Substitutions in a minibinder against molybdopterin synthase

The target was the catalytic subunit of molybdopterin synthase from Planctomycetaceae: MKKTSHQKFESDETGSLRIELTESPIDHSELLNSVQDHSCGASVLFLGTVREFTNGKQTDSLTYEAYHEMAISEIHKLIEQARQQWNVKHIGIIHRLGPLALGETAVAIAVSSPHRADSFAAAQFLMDEIKKSVPIWKQEHWSDGTTEWVHPSQT

The starting binder was a helical miniprotein of 91 residues: LDYFERQLQLHVEYFEEKKRKREEEGEKGEDEEEQEKKEKEAEKEIQKAKKLLERLQRQEEETGEAPSSAERQELYAALRQLAAAQQRMLQ

Backbone model:
């Protein structure tokens, strides 16, 4: 069985970006370490994890599906938007695809910046916009055995 | 329905961007006839998704009721079919 992973990495003296869509478990510690920089006094790690209850229903598991090339392209545009709005240096985003169990990490976002306010703002902006516009779709597998594709912004 | 409208708009923009970029770079590994067929297939899926969304938007406006769970699943299916067609076009 071949695991599918799609990624984009860019780096220069002004900073770096990393985007990964993977069926493998997310190594969020590695992601956080990858955005460290001596010029940055702040970094933020955001983790979105699979919750037991969503909209009052009990979740058994989730499956994420994505249009990989478009998802990476749209996330890249969002990262560029974030860098235009805030003074952030390194941004890494990993989104898990395929089946996930309760408590597993579905998305990790790491941002570093000279000062903390920019990292918090960029991380929030990125997660909010990814939910709104990026073609990553969530299928709920409810405990009653039914399944449903749901809007990613539904918690 | 706003989520689906946004998604469809982004898919259309992405389709047009990739079509334009491929035409600028010329052909690599595939003849023009086969590529044109794939692009027509993607355009067909775009039109199907647009019609479905417009029908459900009109229905919501006229009835005051949000789309049913089954109708929302129909929209997800249309978006996924469009994405599959676009992936074939880019291969």
């Amino acid at each position: 069985m071949k695991k599918t992973s799609h990624q984009k990495f860019e780096s220069d003296e002004t900073g770096s970006l990393r985007i990964e869509l993977t069926e493998s478990p997310i190594d969020h510690s590695e992601l956080l370490n990858s955005v460290q920089d001596h010029s940055c006094g702040a970094s933020v790690l955001f983790l979105g994890t699979v919750r037991e209850f969503t909209n009052g229903k009990q979740t058994d598991s989730l499956t994420y599906e994505a249009y990989h090339e478009m998802a990476i392209s749209e996330i890249h545009k969002l990262i560029e938007q974030a860098r235009q709005q805030w003074n952030v240096k390194h941004i890494g985003i990993i989104h898990r695809l395929g089946p996930l169990a309760l408590g597993e990490t579905a998305v990790a976002i790491a941002v570093s910046s000279p000062h903390r306010a920019d990292s918090f703002a960029a991380a929030q902006f990125l997660m909010d916009e990814i939910k709104k516009s990026v073609p990553i779709w969530k299928q709920e597998h409810w405990s009653d055995g039914t399944t449903e594709w749901v809007h990613p912004s539904q918690t | 329905l706003d989520y689906f409208e946004r998604q469809l708009q982004l898919h259309v923009e992405y389709f047009e961007e990739k079509k334009r970029k491929r035409e600028e770079e010329g052909e690599k590994g595939e003849d023009e006839e086969e590529q044109e067929k794939k692009e027509k297939e993607a355009e067909k899926e775009i039109q199907k998704a647009k019609k479905l969304l417009e029908r459900l938007q009109r229905q919501e406006e006229e009835t005051g009721e949000a789309p049913s769970s089954a109708e929302r699943q129909e929209l997800y299916a249309a978006l996924r079919q469009l994405a599959a067609a676009q992936q074939r076009m880019l291969q």

Binder helix 1 lay against target Y67, M70 and S133, while helix 3 ran from target Y67 across W137 to the stretch from E148 to H151. All structures and binding changes here were computed by a model that rates predicted interfaces; none was measured. Each design was made from the best so far, called the template.

Design 1 combined L10V, S69R, R80I and A83M. Binder L10 had touched target S133, S69 had grazed E148, R80 had paired with E65 while lying on W137 and W149, and A83 had sat against Y67 and W137. The design was far inferior by the score. It could not be placed reliably on the target, perhaps partly because methionine crowded the alanine's niche.

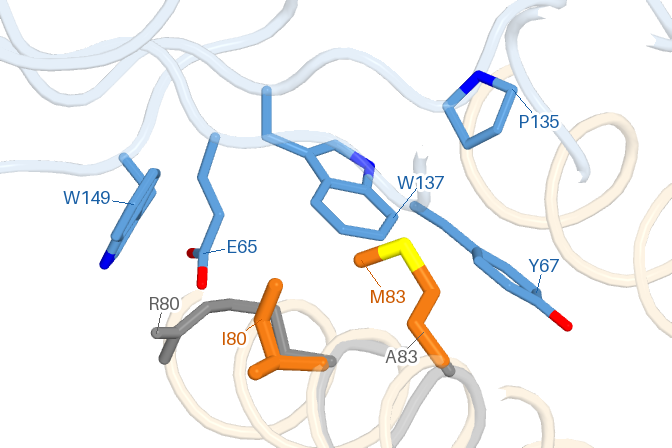
R80I and A83M overlaid on the template pose, with old side chains gray, new ones orange, and target E65, Y67, W137 and W149 blue. In every panel, a dashed line is a polar contact in that particular model; only those that persist from model to model count as bonds in the text.

Design 2 carried Q7W and Y14K. The glutamine had hydrogen-bonded to the backbone of target S133, and the tyrosine had rested on target Y67 and M70. The pair was predicted to impair binding. No dependable pose emerged, but losing either the bond or the ring could be responsible.

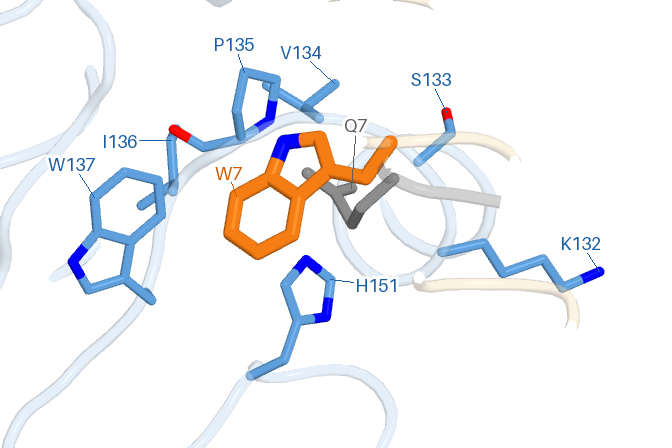
Q7W near target S133, P135 and W137.

Design 3 introduced Y3R, L10A, Y14L and Y76D. Besides the contacts of binder L10 and Y14, this involved Y3, against target H151 and P152, and Y76, which covered target W137, W149 and V150 and bonded to the backbone of V150 and H151. It underperformed badly in silico. Its placement was uncertain, though removing three aromatic rings probably sacrificed much buried surface.

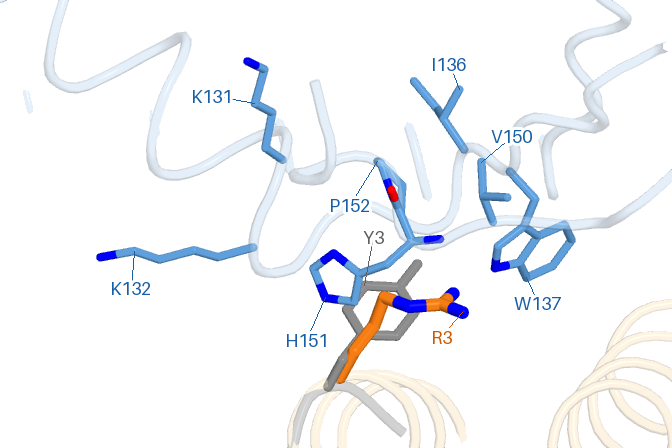
Y3R overlaid on the template pose near target K132, H151 and P152.

Design 4 made L10P, Q73G, L79F and Q86R. Binder L10 had met target S133, Q73 had touched E148 and bonded to the W149 backbone, L79 had brushed W137, and Q86 had leaned on Y67. The score rated it far inferior, and its binding mode was unresolved. Proline and glycine may have destabilized both contact helices.

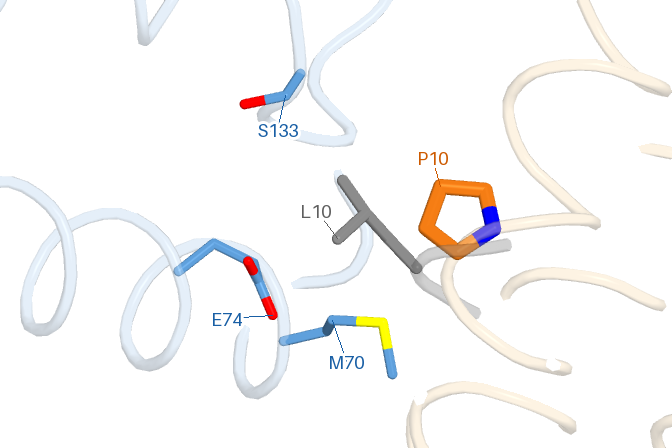
L10P near target M70, E74 and S133.

Design 5 paired R80D with Q87G, replacing the salt bridge partner of target E65 and a glutamine lying on target Y67. It underperformed in silico. There was no trustworthy pose, but aspartate would plausibly repel E65 and cover the nearby tryptophans poorly.

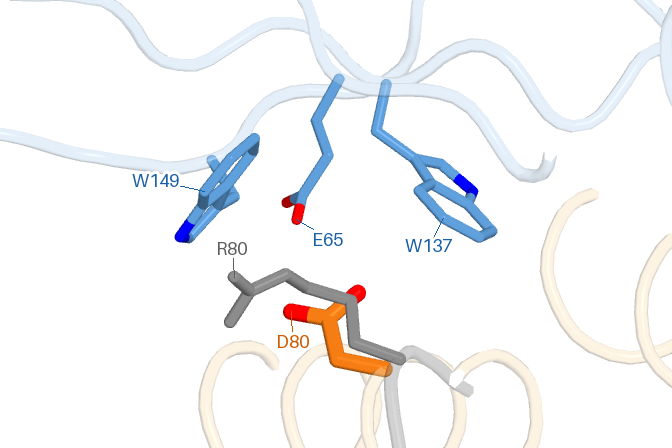
R80D overlaid on the template pose beside target E65, W137 and W149.

Design 6 brought Q59K and R72V. Binder Q59, on helix 2, had no lasting target contact, whereas R72 formed a salt bridge with target E148. The pair was predicted to improve binding, and this became the template. Neither new residue engaged the target steadily, although binder Y3 picked up target K132. The salt bridge seemed dispensable, but the contacts did not clearly explain the gain.

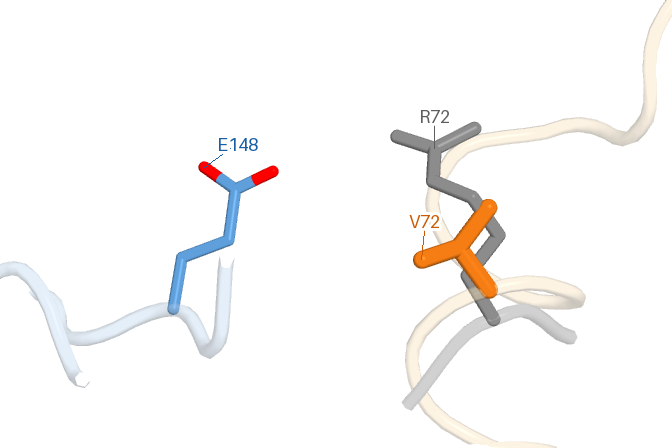
R72V beside target E148.

Design 7 combined Y14S, S69L, Y76R and Q86N. Binder Y14 and Q86 had shared target Y67, S69 had skimmed E148, and Y76 had covered W137 and W149. A large impairment of binding was predicted, with no convincing placement. Loss of the two tyrosine rings was a likely contributor, though neither was tested alone.

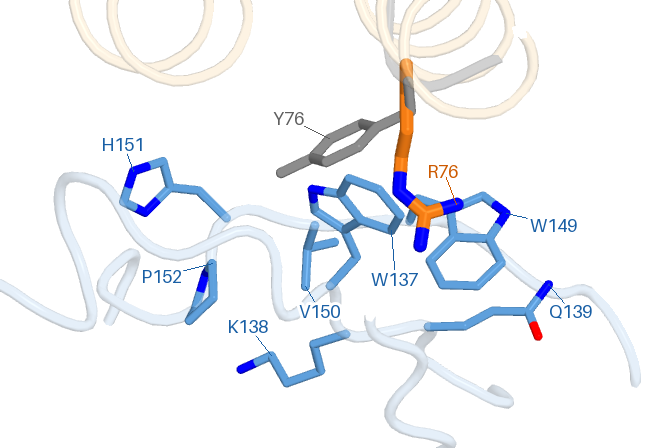
Y76R overlaid on the template pose among target W137, W149, V150 and H151.

Design 8 carried Y3D, L10Q, K18Y and A83V. Binder Y3 had touched target K132 and H151, L10 had met S133, and A83 had faced Y67 and W137; binder K18 had no steady partner. It was far inferior by the score and lacked a reliable pose. Polar replacements on helix 1, or valine's branching at position 83, may have disturbed the packing.

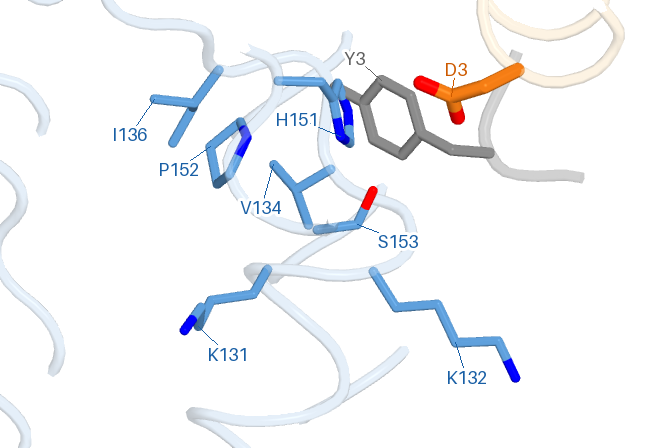
Y3D near target K131, K132 and H151.

Design 9 made H11M and Y14F, at two residues that both lay on target Y67 and M70. It strongly outperformed the template in silico and replaced it. Both kept those contacts, while M11 also reached target W137 and F14 added target E69 and S73. Elsewhere, binder Q87 bonded to the target H68 backbone and L90 met Y67, although binder Y3 lost target K132 and Q7 lost a backbone bond to V134. Flexible methionine and a ring without a hydroxyl probably suited this hydrophobic patch because they buried fewer polar atoms. Their contributions could not be separated.

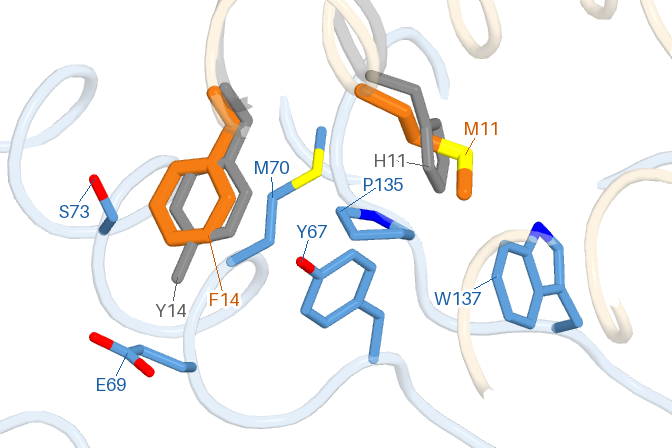
H11M and Y14F with target Y67, E69, M70, S73 and W137.

Design 10 introduced R80M and Q87E. The arginine had bridged to target E65, and the glutamine had touched target Y67 and the H68 backbone. The result was about level by the score, so the template stayed. Binder M80 gave up the salt bridge but still covered target W137 and W149, and E87 added a hydrogen bond to target H68. Either the changes offset each other or neither mattered much.

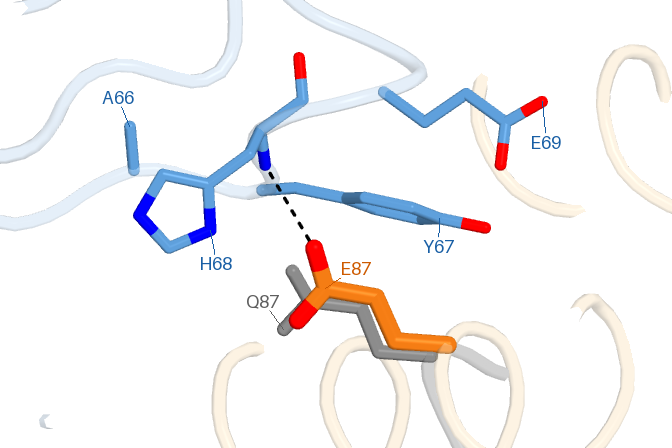
Q87E beside target Y67 and H68.

Design 11 paired F14V with R80K. The phenylalanine had spanned target Y67, E69, M70 and S73, and the arginine E65, W137 and W149. Binding was predicted to be severely impaired. Binder K80 preserved the arginine's contacts, but V14 reached only target M70, and contacts shifted along helix 1. That pointed to the missing ring as the likelier cause.

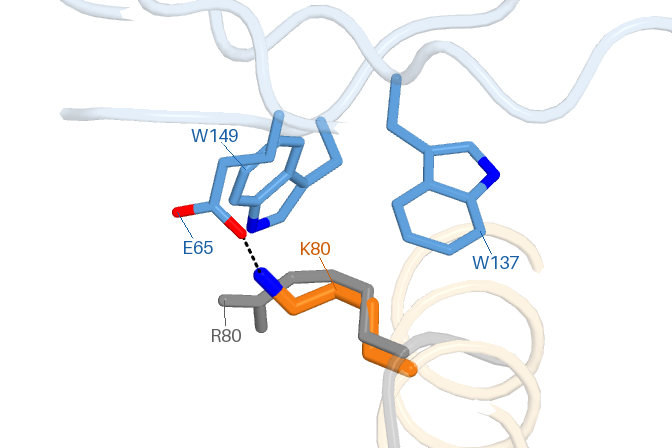
R80K with target E65, W137 and W149.

Design 12 combined R6Y, Q73M, Q86K and Q87E. Binder R6 had grazed target K132 and S133, Q73 had bonded to the W149 backbone, and Q86 and Q87 had both lain on Y67. It underperformed heavily in silico, and no pose was credible. Methionine could not supply the glutamine's side-chain hydrogen bond, one possible cause among several.

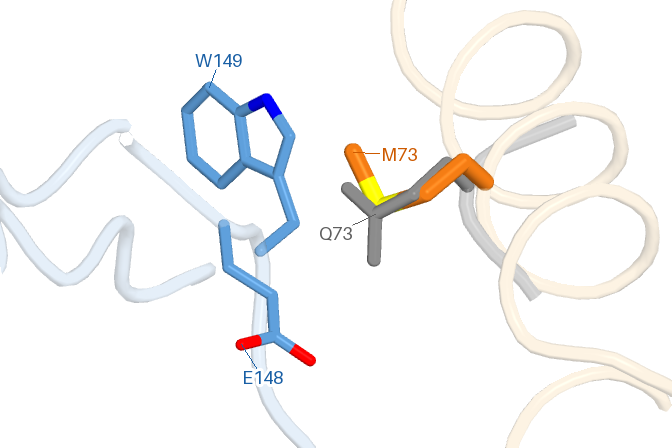
Q73M overlaid on the template pose beside target E148 and W149.

Design 13 made S69Q and Q73D, where the serine had scarcely reached target E148 and the glutamine had lain on E148 and W149. Predicted binding was essentially unchanged, and the template was kept. Binder D73 lost that packing but still bonded to the target W149 backbone. Q69 bonded there too and met target E148, while binder L79 settled on target W137. The longer residue at 69 may have compensated for the shorter one at 73.

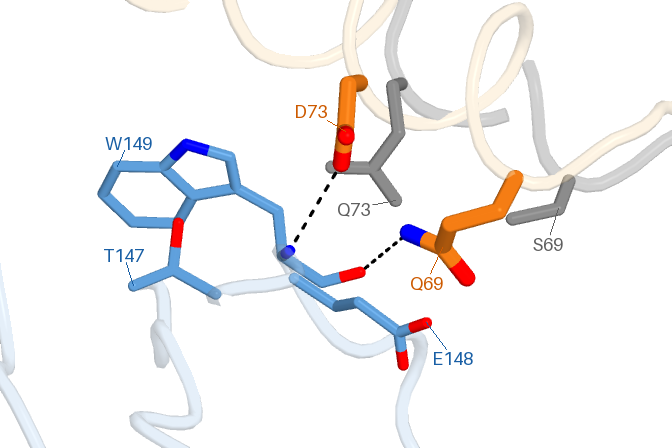
S69Q and Q73D along target T147, E148 and W149.

Design 14 carried F14K and Q87H, replacing the ring on the target Y67 and M70 patch and the glutamine bonded to target H68. By the score it was far inferior. Binder K14 touched only target M70, H87 had no stable contact, and helix 1 contacts shifted as in design 11. The recurrence suggested that F14 helped seat this helix, though Q87H may also have hurt.

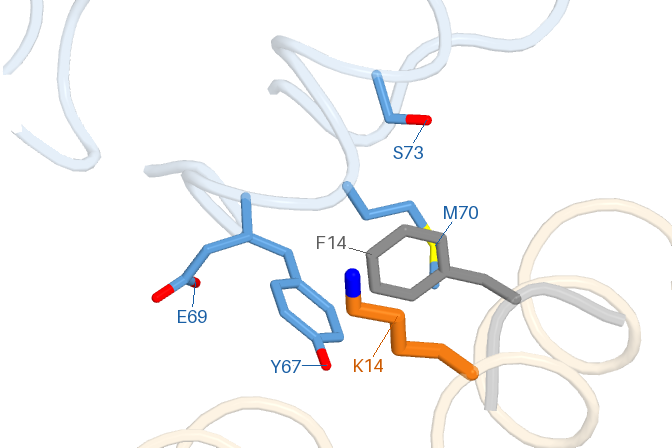
F14K with target Y67, E69, M70 and S73.

Design 15 introduced E36K, R80M, Q86G and Q87E. Binder E36, on helix 2, had no steady target contact; R80 had paired with target E65, Q86 had bonded to Y67, and Q87 to the H68 backbone. It was superior by the score and became the template. Binder M80 stayed on both tryptophans, L79 gained target W137, and E87 added packing and a hydrogen bond with target H68. Binder G86 only brushed target Y67, and L90 left it. Since R80M with Q87E had been neutral, the gain presumably required E36K, Q86G or both, perhaps with glycine letting E87 settle closer.

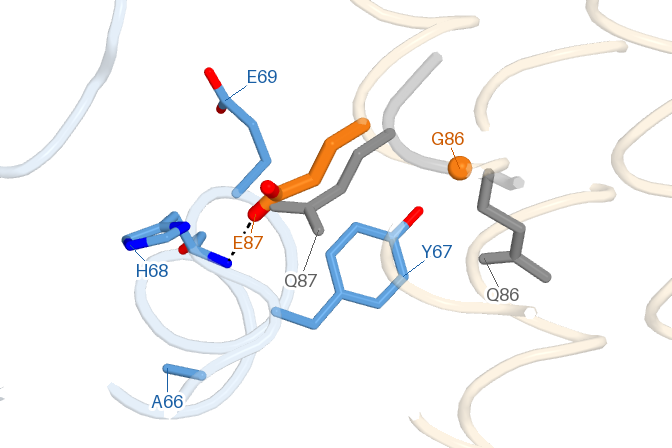
Q86G and Q87E near target Y67, H68 and E69.

Design 16 paired S69Q with Y76T. The serine now lacked a steady contact, while the tyrosine still covered target W137, W149 and V150 and bonded to the target backbone. The design underperformed in silico. Binder T76 retained only target W149, Q69 merely grazed E148 and W149, and binder Y3 and L79 lost target W137, although M80 gained E65. Threonine was probably too short to replace either the ring's packing or its hydroxyl's reach.

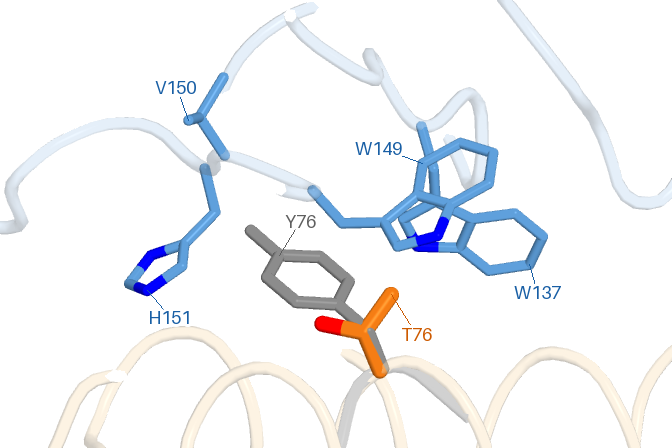
Y76T with target W137, W149, V150 and H151.

The best overall was design 15, far superior to the start by the score and with a confidently predicted interface. It carried H11M, Y14F, E36K, Q59K, R72V, R80M, Q86G and Q87E: LDYFERQLQLMVEFFEEKKRKREEEGEKGEDEEEQKKKEKEAEKEIQKAKKLLERLQRKEEETGEAPSSAEVQELYAALMQLAAAGERMLQ

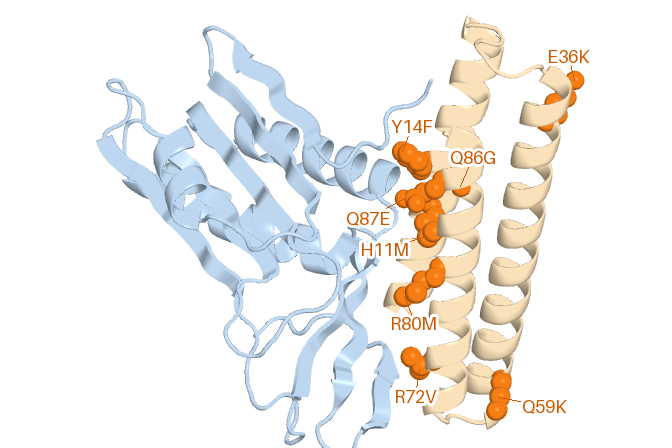
The final complex, with the target pale blue, the binder pale orange, and side chains differing from the start as orange spheres.

The predictions favored hydrophobic cover over target Y67, M70, W137 and W149. On binder helix 1, that meant methionine at 11 together with phenylalanine at 14. On helix 3, it meant tyrosine at 76 for both packing and backbone hydrogen bonds, a long side chain such as methionine or arginine at 80, and probably a small one at 83. Around this core, binder Q7, Q73 and E87 bonded to the target backbone. Binder Y3 and L10 stayed, though neither was tested alone, and the salt bridge from E17 to target K77 was never probed.

Salt bridges to target E65 and E148 appeared expendable. The predictions disfavored designs that removed the aromatic ring at binder position 14 or 76 and, less certainly, those with proline in helix 1, aspartate at 80 or added bulk at 83.